# Tuning a nanobody against a GntR-type domain

The target is an HTH gntR-type domain-containing protein from Actinomyces graevenitzii, possibly just one domain of it.

Target sequence: MRIDDTRPIWIQLAEIFRARITDGTWKPGQKIPSVRDLAIEASTNPNTVQRALAALDEEGLTVPKRTAGRFVATNDVALHALRKANAQAAADAYISACRALGVEREQAHSLIDERWDADT

Starting nanobody: QVQLQESGGGLVQAGGSLRLSCAVSGSLLREYILGWYRQAPGKQREFVASIEVSGETFYRDSVKGRFTISRDNAKNTVYLQMNSLKPEDTAVYYCNAEPDYNADTPQGPQYWGQGTQVTVSS

Structure prediction before any mutation:
Amino acid sequence: MRIDDTRPIWIQLAEIFRARITDGTWKPGQKIPSVRDLAIEASTNPNTVQRALAALDEEGLTVPKRTAGRFVATNDVALHALRKANAQAAADAYISACRALGVEREQAHSLIDERWDADT
Amino acid sequence: QVQLQESGGGLVQAGGSLRLSCAVSGSLLREYILGWYRQAPGKQREFVASIEVSGETFYRDSVKGRFTISRDNAKNTVYLQMNSLKPEDTAVYYCNAEPDYNADTPQGPQYWGQGTQVTVSS
Repeated sequence: MRIDDTRPIWIQLAEIFRARITDGTWKPGQKIPSVRDLAIEASTNPNTVQRALAALDEEGLTVPKRTAGRFVATNDVALHALRKANAQAAADAYISACRALGVEREQAHSLIDERWDADT
Repeated sequence: QVQLQESGGGLVQAGGSLRLSCAVSGSLLREYILGWYRQAPGKQREFVASIEVSGETFYRDSVKGRFTISRDNAKNTVYLQMNSLKPEDTAVYYCNAEPDYNADTPQGPQYWGQGTQVTVSS
């Protein structure tokens, strides 16, 4: 886990934890590692990990269960919303880049179809 | 606009001791978690120790029992007492301030000092 010093550490951790949920590393209903274990993994203050996890709880992505630990939410609503927001952000970045290059809407749309199945 | 300034680094033989100091400006002492991170050449910056507004402390496992973090509110200073130093403790040590969620006003940016070199010779 790589932490840079240009942004608050808790924000970077929250991004990493959200990515683990969206990419399936942490599956719905799964117990996630403890605050202490995550702090060791990230080499950060446990309070920083708590702040990041509190953000995920508020977003509905994780659920603390008093004596049992913290779990990935089983309700798909929050996960679906997160994936949609990430896809929208990617689309906005693409559109912005296209506009900067003078690529028109039709060309931009066609490029998606051209690239969807292409090898890198 | 220095918010944190480290001092006390240096060269010491294995088994020796050093005391790092961090001068903390402004109101950071009352509302922030204060701590120390370190970075060895070619490695990522890693947590060493922290002290919360409440006084609760946390340590990286590899330094627990050898290092002690403390603060002196009257002098606006945080200390890291490093005993039984090992060559693997060689790094640039950074003072750090992070908002404490348990404080009344936990909002604000995170702050870093410029670092102080600690070198432990074998």

The site combines loops around the target's Asp5 and Ser43 to Asn45 with helical residues including Ile9, Arg36, Pro46, Asn47, Thr48 and Arg51. All structures and outcomes here are computed predictions, not measurements.

Each candidate mutates the incumbent, the best nanobody so far. Numbering is sequential along each chain.

## Candidate 1

Q: Framework-adjacent Ser50, in CDR2, hydrogen-bonds to target Asn45, and CDR3's Tyr101 packs against target Arg51. What follows from serine 50 to threonine plus tyrosine 101 to phenylalanine?

A: Predicted binding is greatly reduced. No reliable pose emerges, and the two mutations' effects cannot be separated.

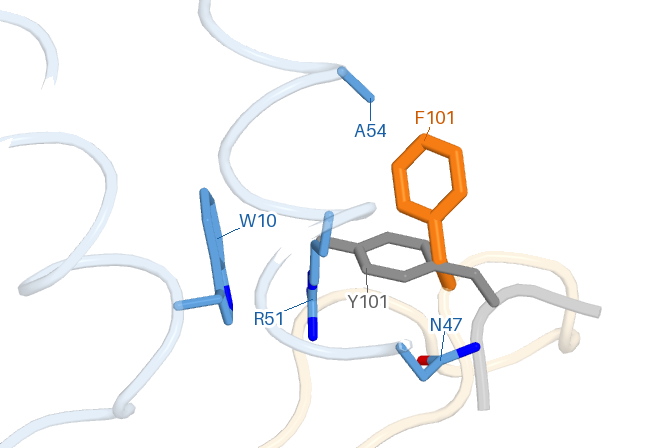
Tyrosine 101 to phenylalanine, overlaid on the earlier pose near Asn47 and Arg51, with the old side chain gray, the new orange and target residues blue. Throughout, dashed lines are the polar contacts of just the one model drawn; the text follows the consensus of the predictions, so the two can differ.

## Candidate 2

Q: Tyr101 rests against target Arg51. How does tyrosine 101 to valine fare?

A: Predicted affinity increases, making this the incumbent. Val101 packs against target Gln50 and Arg51, and its backbone bonds to Asn47. The binder's Glu98 gains hydrogen bonds, although Ser50 loses its own. A compact side chain may let CDR3 sit closer.

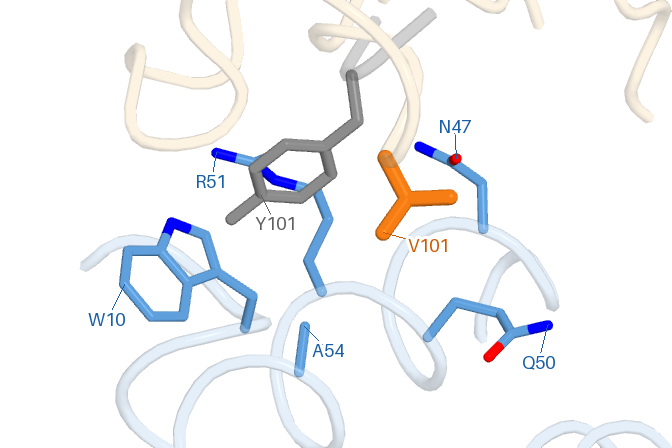
Tyrosine 101 to valine, beside Asn47, Gln50 and Arg51.

## Candidate 3

Q: CDR2's Phe58 packs against target Pro46. CDR3's Glu98 hydrogen-bonds to target Asn47 and Thr48 and forms a salt bridge with Arg51. What about phenylalanine 58 to threonine with glutamate 98 to histidine?

A: The modelled interaction gets much weaker, with no dependable pose. Losing the ring, the negative charge or both could be responsible.

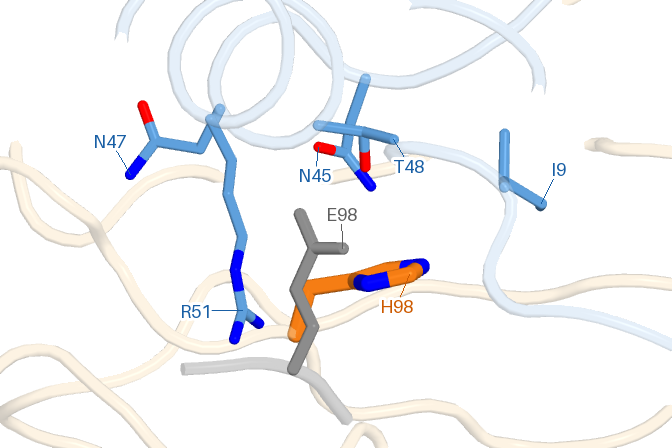
Glutamate 98 to histidine, near Asn47, Thr48 and Arg51.

## Candidate 4

Q: With Phe58 lying against target Pro46, what does phenylalanine 58 to valine do?

A: Predicted affinity is lower. Valine still touches Pro46, but probably covers it less well than a flat aromatic ring.

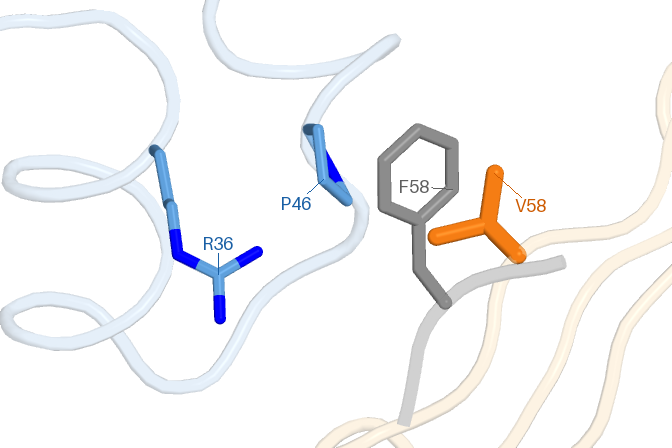
Phenylalanine 58 to valine, with Arg36 and Pro46.

## Candidate 5

Q: Glu98 reaches target Asn47, Thr48 and Arg51. What happens with glutamate 98 to aspartate?

A: Predicted binding is reduced. Asp98 loses all those partners and instead meets target Ile9, bonding to its backbone. The charge is unchanged, so reach appears to matter.

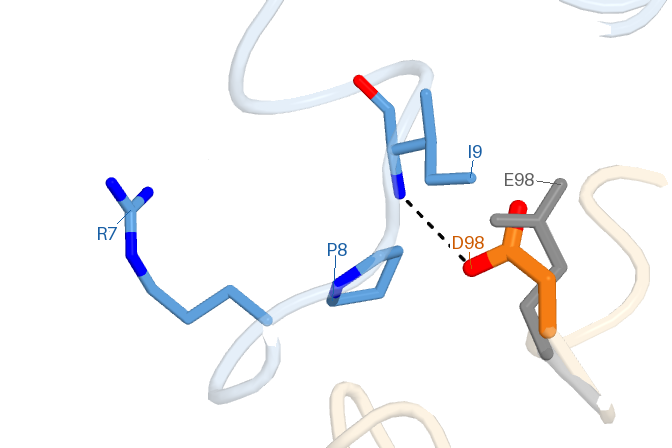
Glutamate 98 to aspartate near Pro8 and Ile9, with the old binder overlaid on the new pose.

## Candidate 6

Q: Phe58 contacts target Pro46. How does phenylalanine 58 to asparagine compare?

A: Predicted affinity decreases sharply. Asn58 still meets Pro46, but the binder's Glu98 loses its bond to target Asn47. A small polar amide likely suits proline's nonpolar ring poorly.

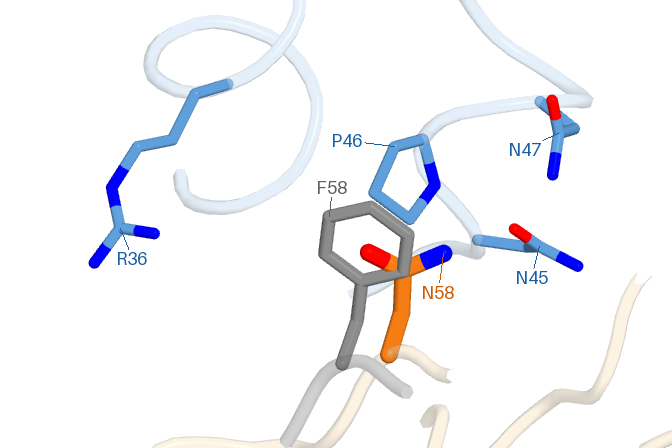
Phenylalanine 58 to asparagine, near Asn45, Pro46 and Asn47.

## Candidate 7

Q: In CDR3, Asp100 grazes target Asn47, while Val101 bonds to it and packs against Gln50 and Arg51. What comes of aspartate 100 to glycine with valine 101 to alanine?

A: The pair is predicted to destabilize the complex severely, leaving no trustworthy pose. A floppier loop or lost packing might each contribute.

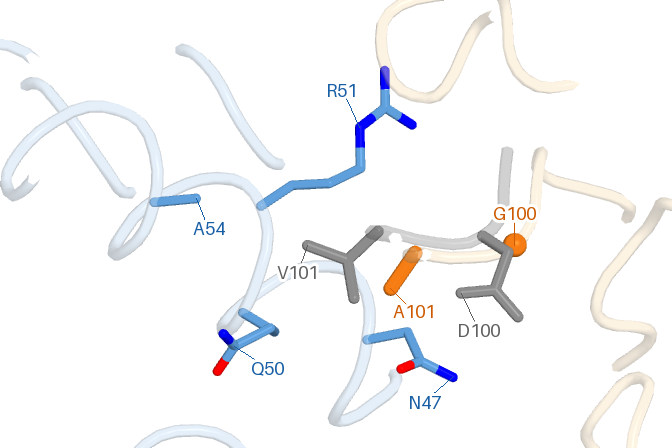
Aspartate 100 to glycine and valine 101 to alanine, near Asn47, Gln50 and Arg51.

## Candidate 8

Q: CDR3's Pro99 packs against target Arg51, and its backbone bonds to Asn47. What does proline 99 to tryptophan bring?

A: Predicted affinity is far lower, and the pose is uncertain. Tryptophan may be too bulky, or the loop may need proline's rigidity.

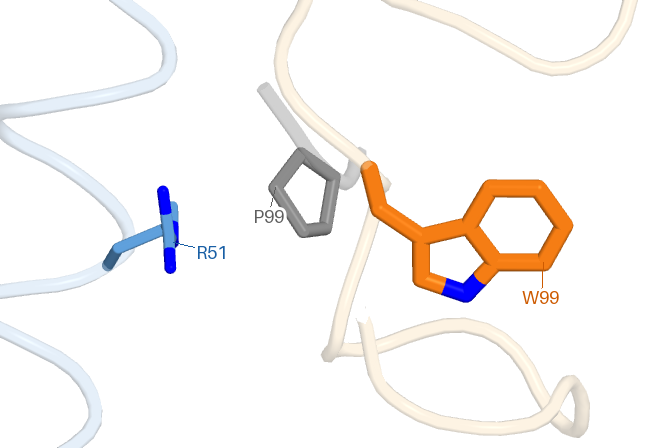
Proline 99 to tryptophan, overlaid on the earlier pose beside Arg51.

## Candidate 9

Q: Ser50 now only brushes target Asn45. What is the effect of serine 50 to tyrosine?

A: The modelled interaction gets far weaker, and no convincing pose is found. There may be no room for a ring here.

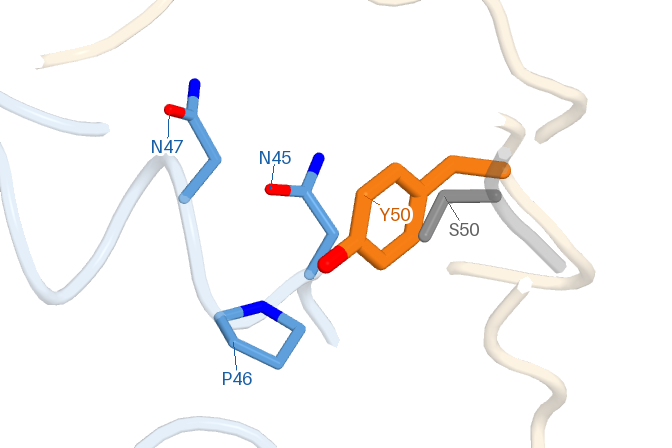
Serine 50 to tyrosine, near Asn45, Pro46 and Asn47.

## Candidate 10

Q: Val101 packs against target Gln50 and Arg51, with a backbone bond to Asn47. How about valine 101 to threonine?

A: Predicted affinity decreases. Thr101 adds hydrogen bonds to Asn47 but stops packing against Arg51. The shapes are similar, so nonpolar contact seems worth more here than extra bonds.

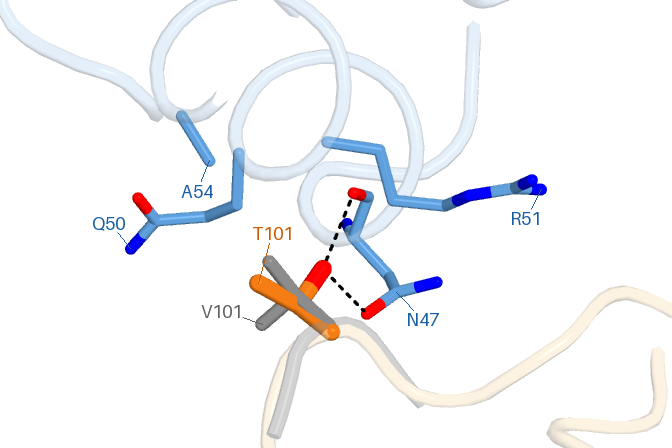
Valine 101 to threonine, beside Asn47, Gln50 and Arg51.

## Candidate 11

Q: Given the same contacts with target Asn47, Gln50 and Arg51, what does valine 101 to glutamine do?

A: Predicted binding is strongly reduced. Gln101 hardly reaches Asn47 and Gln50, and the binder's Gly108 loses its bond to target Arg51. A longer polar side chain probably unseats the loop.

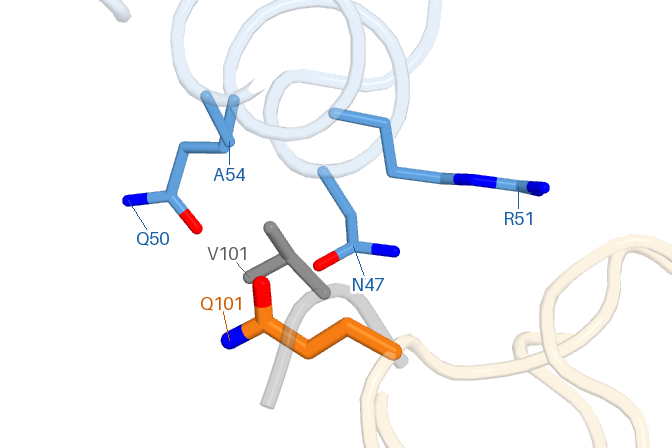
Valine 101 to glutamine, beside Asn47, Gln50 and Arg51.

## Candidate 12

Q: Glu98 makes polar contacts with target Asn47, Thr48 and Arg51. What follows from glutamate 98 to leucine?

A: The modelled interaction gets weaker. The nanobody adopts another pose, with Leu98 against target Gln50, Arg51 and Ala54. Glutamate's polar bonds, which leucine cannot make, likely anchor the original arrangement.

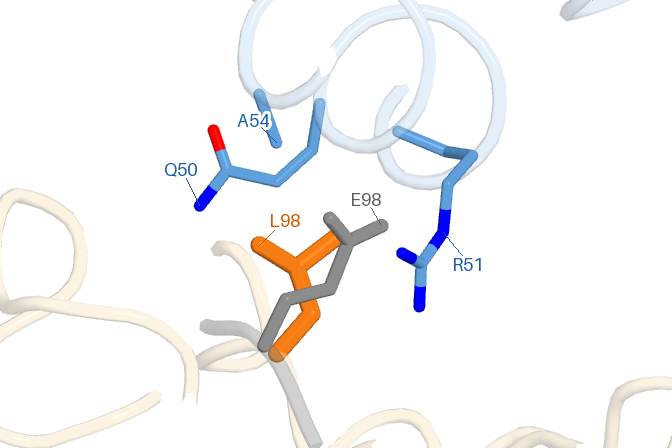
Glutamate 98 to leucine near Gln50, Arg51 and Ala54, with the old binder overlaid on the new pose.

## Candidate 13

Q: The backbone of CDR3's Gly108 bonds to target Arg51. How does glycine 108 to aspartate fare?

A: Predicted affinity falls steeply. The bond survives, but no salt bridge forms, and the binder's Pro99 stops packing against Arg51. Adding a side chain may distort the loop.

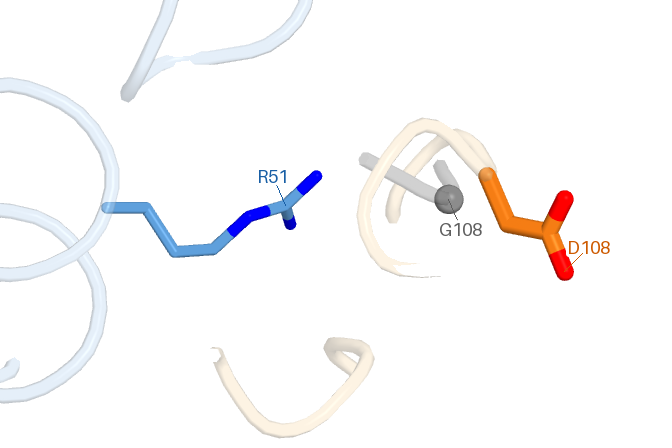
Glycine 108 to aspartate, beside Arg51.

## Candidate 14

Q: Ser50 has only slight contact with target Asn45. What does serine 50 to threonine do alone?

A: It is predicted to destabilize the complex greatly. Thr50 packs against Asn45, while the binder's Gln44 and Glu98 lose packing with target Arg2 and Thr48, respectively. Even one extra methyl may crowd this spot, which could also explain candidate 1.

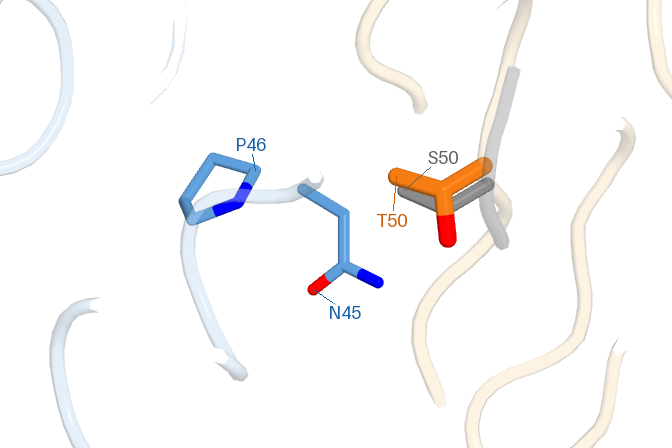
Serine 50 to threonine, beside Asn45 and Pro46.

## Candidate 15

Q: Glu98 pairs with target Arg51 and bonds to Asn47 and Thr48. What results from glutamate 98 to glutamine?

A: Predicted affinity is much lower, with no credible pose. Glutamine keeps the length without the charge, so together with the aspartate result this suggests both are needed.

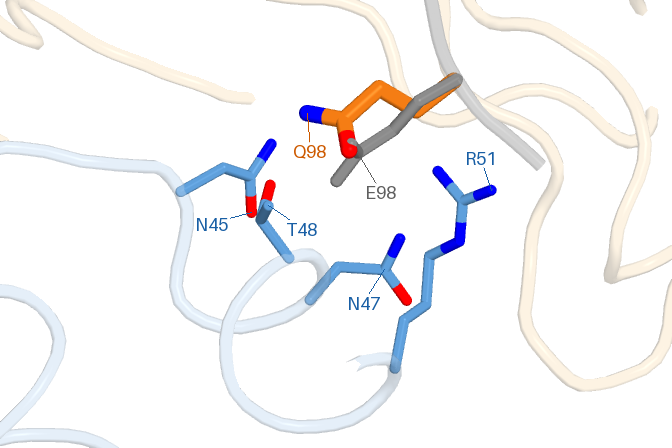
Glutamate 98 to glutamine, overlaid on the earlier pose near Asn47, Thr48 and Arg51.

## Candidate 16

Q: CDR3's Pro106 bonds to target Arg51 through its backbone. What happens with proline 106 to tyrosine?

A: Predicted binding is improved, and this becomes the incumbent. Tyr106 keeps that bond, packs against target Arg51, Ala54 and Glu58, and hydrogen-bonds to Glu58. Its ring and hydroxyl seem to extend the interface along the helix.

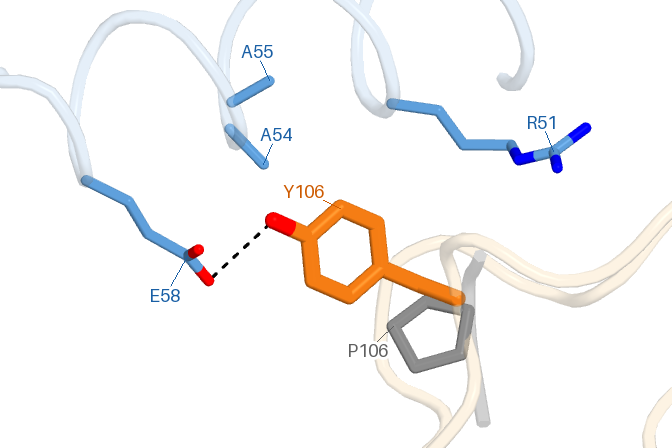
Proline 106 to tyrosine, beside Arg51, Ala54 and Glu58.

## Candidate 17

Q: In CDR3, Asp104 has no consistent target contact, and Gln110 bonds to the backbone of target Ile9. What about aspartate 104 to leucine with glutamine 110 to aspartate?

A: The modelled interaction gets stronger, so both mutations are kept. Asp110 trades the Ile9 bond for a salt bridge with target Arg51, while Leu104 makes no lasting contact. The charge pair is a plausible cause, but neither mutation is tested alone.

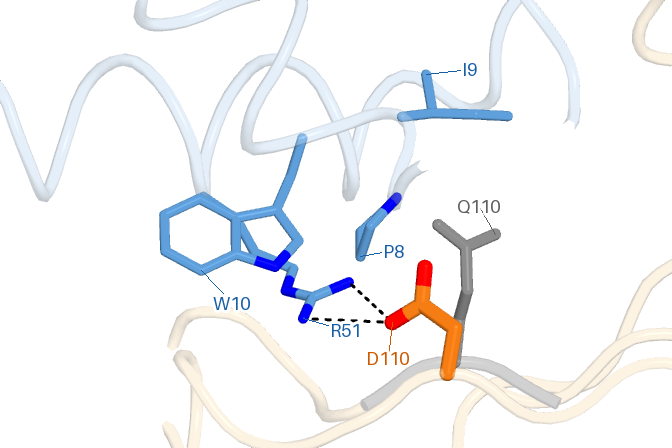
Glutamine 110 to aspartate, near Ile9, Trp10 and Arg51.

## What this target wants

Candidate 17 is the best overall, carrying Val101, Leu104, Tyr106 and Asp110. Its modelled interface is confident, and its predicted affinity is far higher than the starting nanobody's.

Final nanobody: QVQLQESGGGLVQAGGSLRLSCAVSGSLLREYILGWYRQAPGKQREFVASIEVSGETFYRDSVKGRFTISRDNAKNTVYLQMNSLKPEDTAVYYCNAEPDVNALTYQGPDYWGQGTQVTVSS

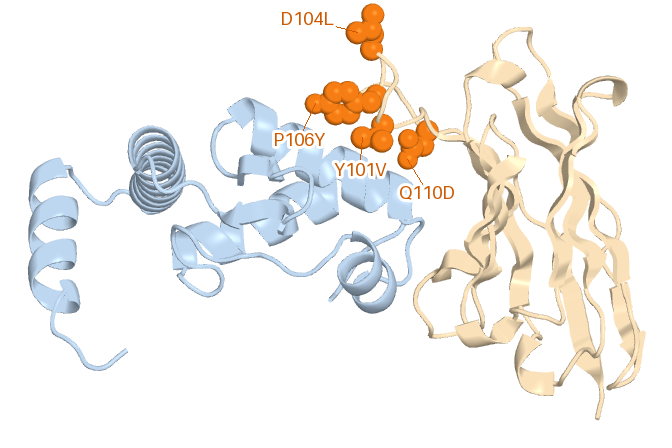
The final complex, with the target pale blue, the binder pale orange and side chains that differ from the start as orange spheres.

The predictions favor a CDR3 that surrounds target Arg51 and bonds to Asn47. On the binder, that means a long acidic side chain at 98, a compact nonpolar one at 101, tyrosine at 106 reaching target Glu58, and possibly a second acid at 110. They also favor keeping Pro99 and Gly108, a small serine at 50, and an aromatic ring at 58 against target Pro46.

The framework supplies further contacts, untested by mutation: Tyr37 and Trp112 against target Ile9, Phe47 along target Ser43 to Pro46, and Asp61 paired with target Arg36.

The models argue against shortening or neutralizing binder residue 98, polar replacements at 58 or 101, and added bulk at 50, 99 or 108.